The starting design was a 125-residue nanobody that sat against a helix and a neighbouring strand of its target, a DUF5615 domain-containing protein from Flavobacterium. All structures and outcomes described here were computed, not measured.

Target sequence: MKFLCDVHIPIKLSKHISNKGFECIHINTILEKWLTTDDAIAKFSDLNDFLLITKDFDFKNSFLINKSPKKLLKINLGNISNTQLIEIFDQYISEIETVNKNHNLFMIEIDSHFIRVTSYP

Starting nanobody: QVQLVESGGGSVQAGGSLRLSCAASGNTSSIYAMGWFRQGPGKEREGVASIRRLTDKTYYTDSVKGRFTISQDNAKNTIYLQMNSLKPEDTAMYFCAGSETIPLDFFNEKWADYWGRGTQVTVSS

Here is the predicted structure of the unmutated complex.
């Protein structure tokens, strides 16, 4: 599976995901000006079959209303260290992969005590 | 809209075995974690064992490790608790629990959205 990290996601997480053997792109490594809006990022993610990783509530709203981005990982952890974020990601990577295998339209929300899966179907 | 029904409780001598079952019905596709809690006389309810339904990852409280095994049959929407080498301190009401989320800490009962009515397990010395 492939990951796209938006601007607010630490580059250290993006590198960690790549080191685990996944294709992972961070928006900050792309110099294309058309990737400056949430709509453009969501379209790019959908066209290339990325799981979009974000902290931005606007992507959650777009998923719920417009069903785009089709595959969304929403980080709801507030201010945590990069190390803590990576550890939590690693605790759920097997579930994230299983959801991606079973669904083409889903959102996973990571909270401090749990994850929540929303899928159609 | 999910119902959880436990079975398999009863009385047994110390050193014996019991197998608990919990069948889920209703909108079971929304349940991502299930587990067992227990409450002994005058005690708070505590987590015993849990399973992440997507990945079969399991967790056990320290006092039951090596003696209890949680498992699932997703075709039947059922989890099991195989309890071996039972001790008098295992005497409790055992509750099935289910959640629409996947908790980091499943021993905190706040993760559970659904509860069964419980089944009594009594271990005599």

Residues are numbered sequentially along each chain, not by an antibody scheme. The binder's CDR2 loop faced the target helix. Its Arg52 formed a salt bridge with target Glu95, lay against that residue and Tyr92, and hydrogen-bonded to the backbone of Gln91. Binder Thr55 touched target Ser94 and Glu95, hydrogen-bonding to the latter, while binder Leu54 rested on target Thr98.

CDR3 ran along the target strand, where binder Ile102 and Leu104 made backbone-to-backbone hydrogen bonds with target Ile115 and His113, respectively. Both also leaned on target Tyr92 and hydrogen-bonded to it through their backbones. Binder Thr101 lay against target Phe114 and Arg116, and Tyr32 of CDR1 covered target Val117. Each candidate was built from, and compared with, the best design up to that point, called the working design.

The first candidate combined R52K and P103A, and was predicted to bind far less avidly than the starting design. It could not be placed reliably on the target. Lysine kept the charge of binder Arg52 but lacked the broad guanidinium group that may have let arginine reach target Gln91 and Glu95 together. Binder Pro103 had only grazed the target, although its ring may have shaped CDR3, so either mutation could have been responsible.

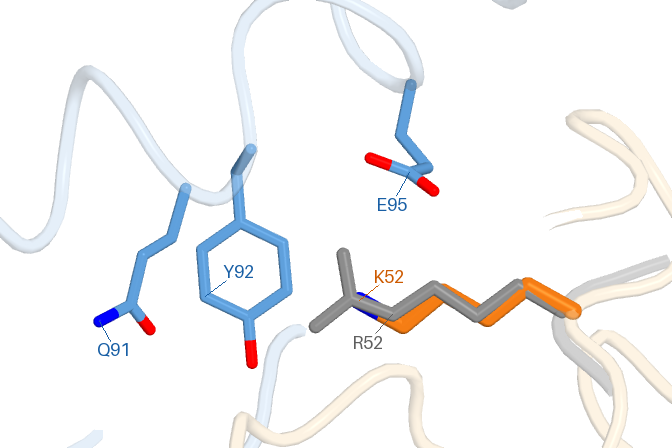
R52K is laid onto the earlier pose near target Gln91, Tyr92 and Glu95, with the old side chain gray, the new one orange and target residues blue. Only one of the repeated predictions is pictured each time, with dashes for its possible hydrogen bonds; a bond that most other predictions lack is treated as absent in the text.

Modelling suggested that, upon T101S and I102F, the binder lost much of its affinity. The smaller Ser101 still touched target Phe114 but no longer reached Arg116. Binder Phe102 kept the backbone pairing with target Ile115 and extended to Val117, yet both hydrogen bonds from the CDR3 backbone to target Tyr92 disappeared. Binder Leu104 gained packing while Arg52 lost some, suggesting a shifted interface whose added contacts did not repay its losses.

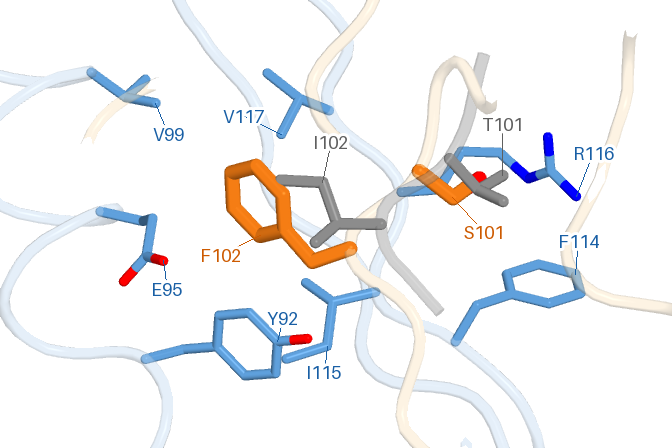
I102F and T101S are shown among target Tyr92, Glu95, Phe114, Ile115, Arg116 and Val117.

The T101E candidate was computed to engage the target less strongly than the working design did. Binder Glu101 still lay against target Phe114 and Arg116, and even added a salt bridge to the arginine, so the contacts alone did not explain the decline. Possibly, stripping water from a carboxylate beside an aromatic ring cost more than the ion pair returned.

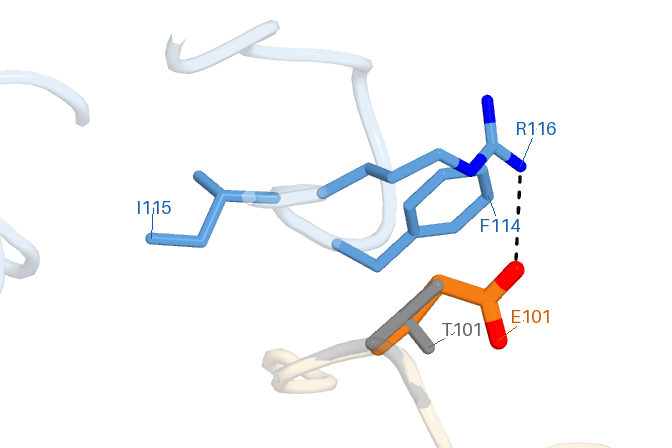
T101E is shown beside target Phe114, Ile115 and Arg116.

Introduced together, Y32L and L104S compromised the predicted affinity. Binder Leu32 continued to cover target Val117. Binder Ser104 kept its backbone pairing with target His113 and added a side-chain hydrogen bond to the same backbone, but lost contact with Gln91 and Tyr92. The missing hydrogen bond to target Tyr92 may have mattered, although the two mutations could not be judged separately.

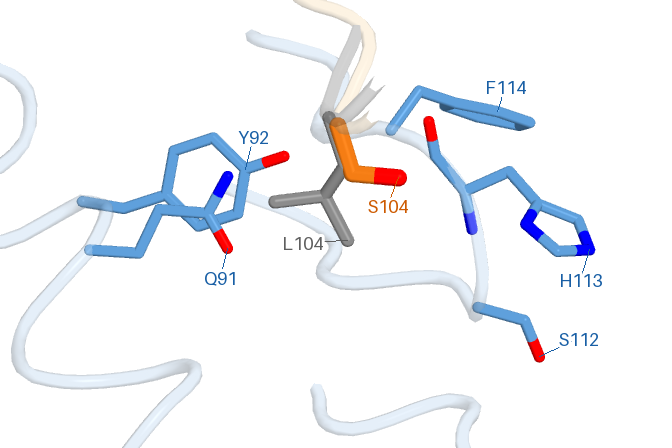
L104S is shown with target Gln91, Tyr92 and His113.

With R52H and L104N, the binder was expected to hold the target far less firmly. No dependable binding arrangement emerged, leaving the new contacts unknown. Histidine, shorter than arginine and usually neutral, was probably a poor partner for target Glu95. Asparagine also put a short polar group where binder Leu104 had met target Gln91, Tyr92 and His113.

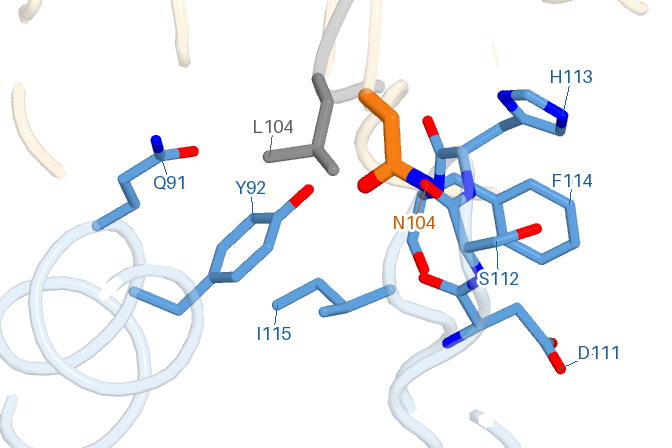
L104N is laid onto the earlier pose near target Gln91, Tyr92 and His113.

The candidate carrying Y32E and L54V was predicted to bind much less avidly, and its position on the target was uncertain. Glutamate would have brought a charge to the nonpolar target Val117, previously covered by an aromatic ring. Valine shortened the side chain that had reached target Thr98. Either change might have weakened the fit.

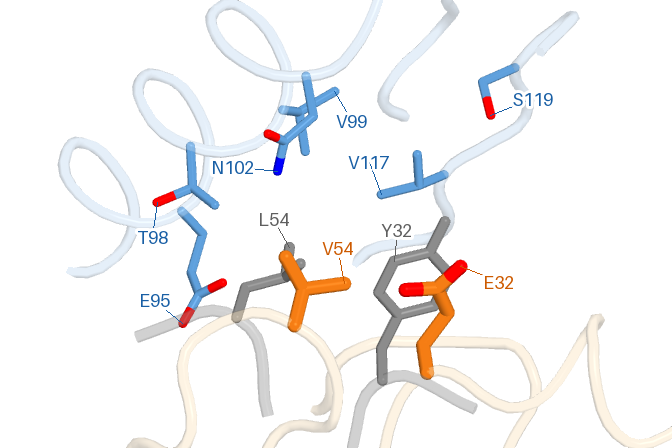
L54V and Y32E are shown with target Glu95, Thr98, Val99 and Val117.

Upon R52Y and P103F, modelling indicated a large loss of affinity. The complex was too uncertain to read contacts from. Tyrosine could not reproduce the salt bridge between binder Arg52 and target Glu95, while phenylalanine added bulk and removed proline's backbone restraint between the two binder residues paired with the target strand.

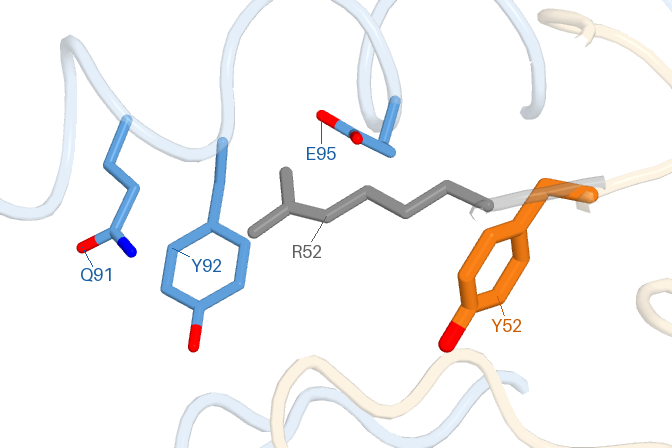
R52Y is shown near target Gln91, Tyr92 and Glu95.

Introduced alone, L104K improved the predicted affinity and was carried into the working design. Binder Lys104 kept the backbone hydrogen bonds to target Tyr92 and His113 and still rested on His113, but gave up leucine's packing against Gln91 and Tyr92. That packing therefore seemed dispensable. No new contact explained the gain, though lysine may have suited a partly exposed position.

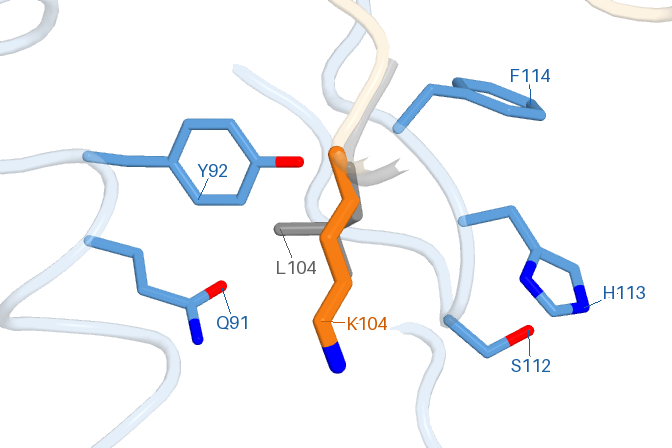
L104K is shown beside target Gln91, Tyr92 and His113.

With I102T and P103L, the modelled binder held the target far less firmly than the new working design, and had no trustworthy placement. Binder Ile102 had lain between the helix and the strand, touching target Tyr92, Glu95 and Ile115. A smaller, polar threonine may have filled that space poorly, and losing the adjacent proline may have loosened the loop.

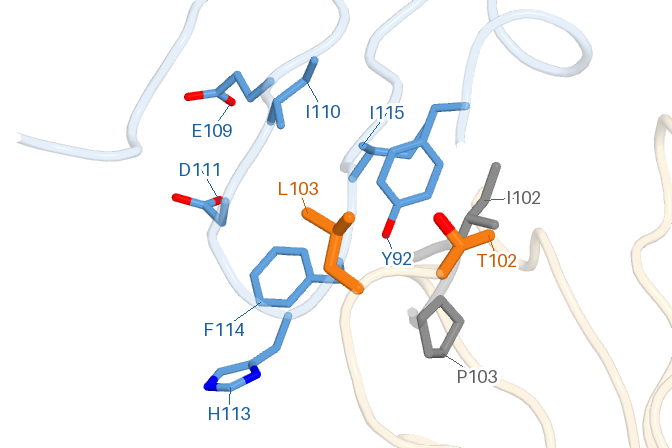
I102T and P103L are laid onto the earlier pose near target Tyr92, His113, Phe114 and Ile115.

The R52G and I102P candidate was expected to bind far less avidly than the working design. Its docking was unresolved, but chemistry suggested trouble in both loops. Glycine removed the side chain that had paired with the charge of target Glu95. Proline has no backbone NH and fits strand pairing poorly, so it may have disturbed the bond to target Ile115.

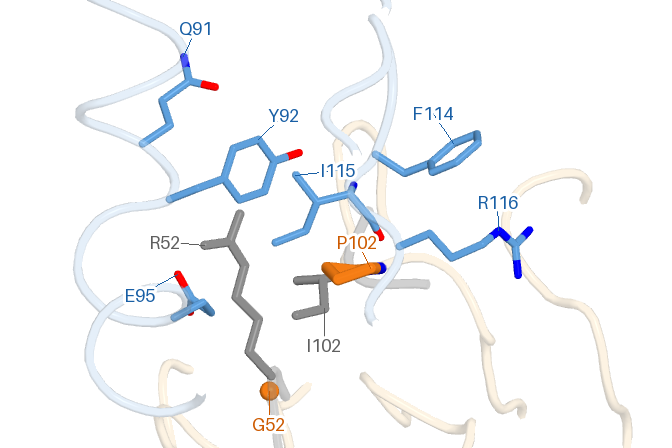
I102P and R52G are laid onto the earlier pose near target Gln91, Tyr92, Glu95 and Ile115.

Modelling suggested that, upon L54I, the binder lost a great deal of affinity. No reliable complex was obtained. Binder Leu54 had rested on target Thr98, and isoleucine has the same size and nonpolar character, differing only in where it branches. The known contacts did not explain so large an effect.

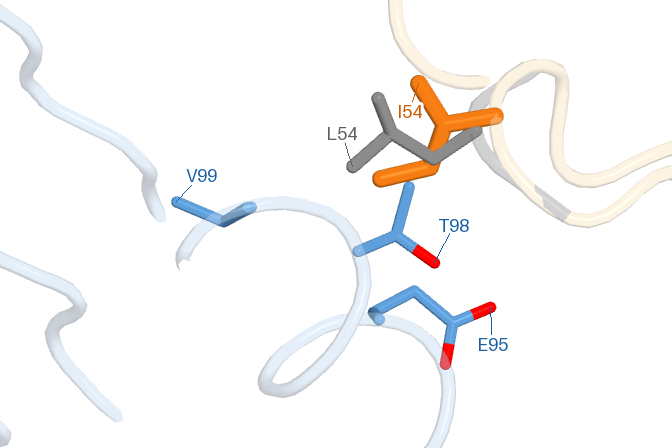
L54I is shown with target Glu95, Thr98 and Val99.

The candidate with R52P and K104N was computed to engage the target far less strongly, and could not be positioned with confidence. Proline offered none of arginine's side-chain bonds to target Gln91 and Glu95, and may also have bent CDR2. Asparagine could in principle have kept the backbone bonds of binder Lys104, but its own effect was not isolated.

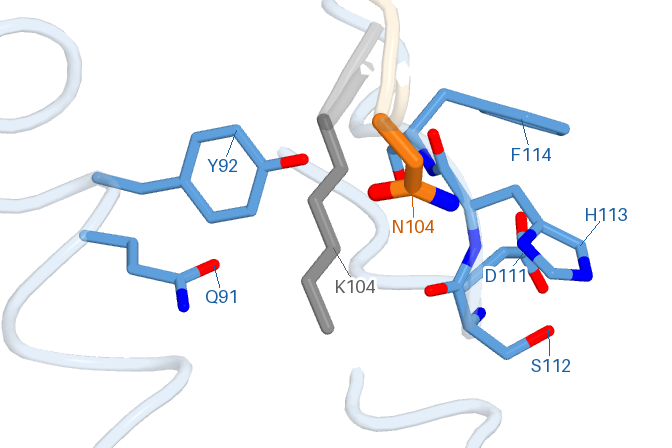
K104N is laid onto the earlier pose beside target Gln91, Tyr92 and His113.

Introduced as a pair, Y32H and T101I improved the predicted affinity, and both joined L104K in the working design. Binder His32 kept a ring against target Val117. Binder Ile101 met target Phe114 and Arg116 as threonine had, with a more nonpolar surface that plausibly suited the phenyl ring and the arginine's hydrocarbon stem. Nearby, binder Glu100 gained a salt bridge to target Arg116, while binder Ile102 lost contact with target Glu95. Neither mutation could be credited alone.

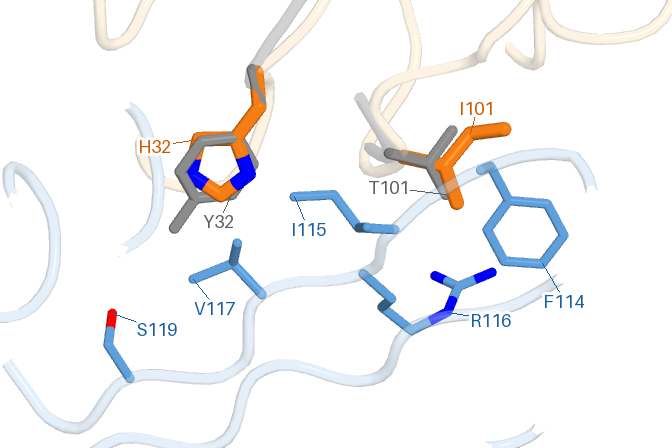
T101I and Y32H are shown with target Phe114, Arg116 and Val117.

With T55N, the binder was predicted to hold the target much less firmly. Binder Asn55 still hydrogen-bonded to target Glu95 but lost threonine's packing against Ser94 and Glu95. The changes spread: binder Arg52 stopped packing against target Glu95, and binder Ile102 lost both its packing and its hydrogen bond with target Tyr92. Threonine's compact, branched shape apparently helped seat the binder on the helix in a way that a hydrogen bond alone could not.

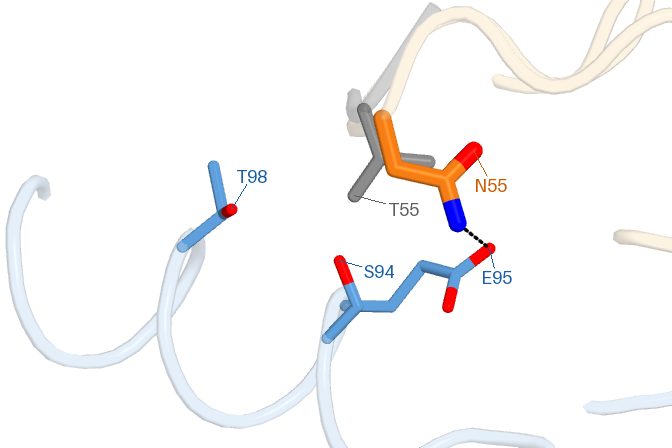
T55N is shown beside target Ser94, Glu95 and Thr98.

The R52L candidate was expected to bind far less avidly than the working design, and no convincing placement was found. Here the change at binder position 52 stood alone. Leucine offered nonpolar bulk but neither a charge for target Glu95 nor a hydrogen-bond donor for the Gln91 backbone, which supported the inference that arginine's reach and polar tip anchored CDR2.

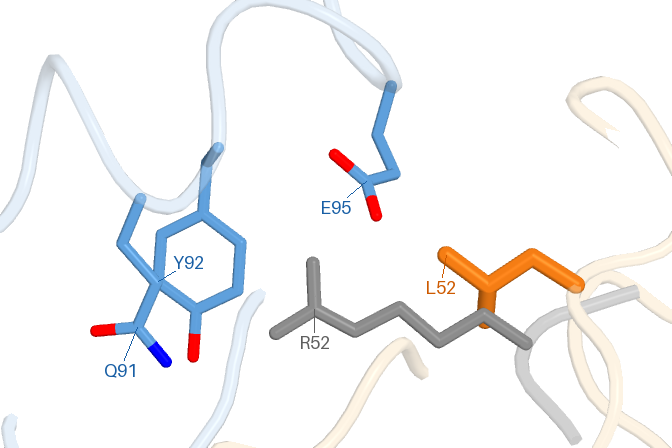
R52L is shown near target Gln91, Tyr92 and Glu95.

Upon L54I and W111Y, modelling indicated that the binder gained affinity, and both mutations were kept. In the working design, binder Leu54 had touched target Glu95 and Thr98, and Ile54 extended that contact to Val99. Binder Tyr111 settled against target Phe114, whereas tryptophan had made no steady contact. The gain came despite losing the salt bridge from binder Glu100 to target Arg116 and the contacts of binder Lys104 with target His113. Since L54I alone had fared badly, its effect seemed to depend on W111Y, on the intervening Y32H and T101I, or on both.

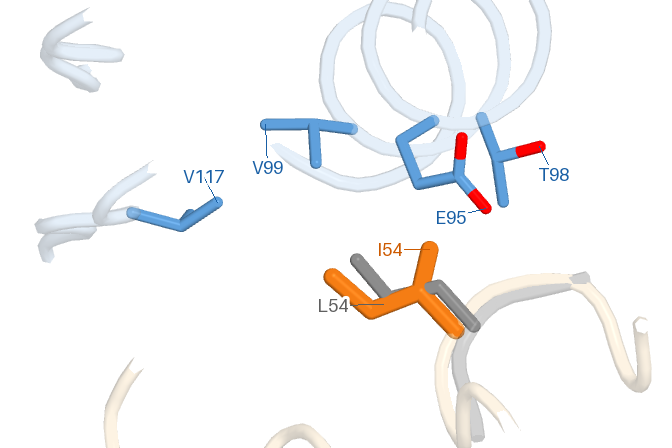
L54I is shown among target Glu95, Thr98, Val99 and Val117.

The best design overall therefore carried Y32H, L54I, T101I, L104K and W111Y. It was predicted to bind far better than the starting nanobody, with a confidently modelled interface.

Final nanobody: QVQLVESGGGSVQAGGSLRLSCAASGNTSSIHAMGWFRQGPGKEREGVASIRRITDKTYYTDSVKGRFTISQDNAKNTIYLQMNSLKPEDTAMYFCAGSEIIPKDFFNEKYADYWGRGTQVTVSS

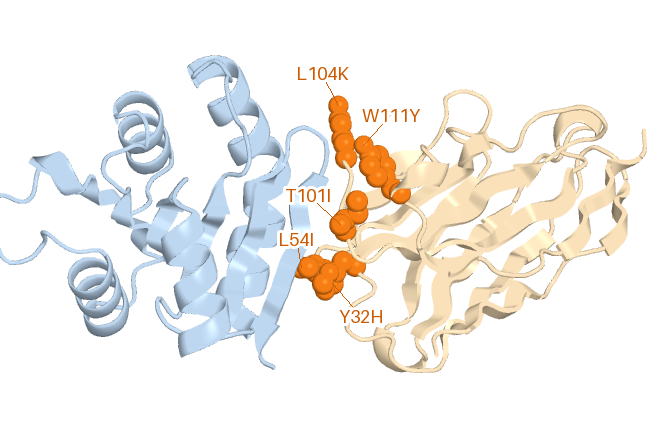
The whole final complex is shown with the target pale blue, the binder pale orange and the side chains that differ from the start as orange spheres.

Taken together, the predictions favoured a binder that gripped the helix and the strand at once. On the helix, they favoured binder Arg52 and Thr55 converging on target Glu95, one supplying charge and reach, the other a hydrogen bond with close packing. Binder Ile102 linked target Tyr92 to Ile115 through an aliphatic side chain and backbone hydrogen bonds. Around this core, the preferred combination placed nonpolar Ile101 and aromatic Tyr111 against target Phe114, and the ring of His32 over target Val117. Binder position 54 took leucine or, depending on context, isoleucine, and position 104 did better with lysine than with leucine.

The predictions argued against replacing binder Arg52, putting asparagine at position 55, or placing glutamate at position 101 even when it formed a salt bridge. Changes to binder Ile102 or Pro103, glutamate at 32, and serine or asparagine at 104 also fared poorly, although they were tested only alongside other mutations. Every favoured design kept the hydrogen bonds from the CDR3 backbone to target Tyr92.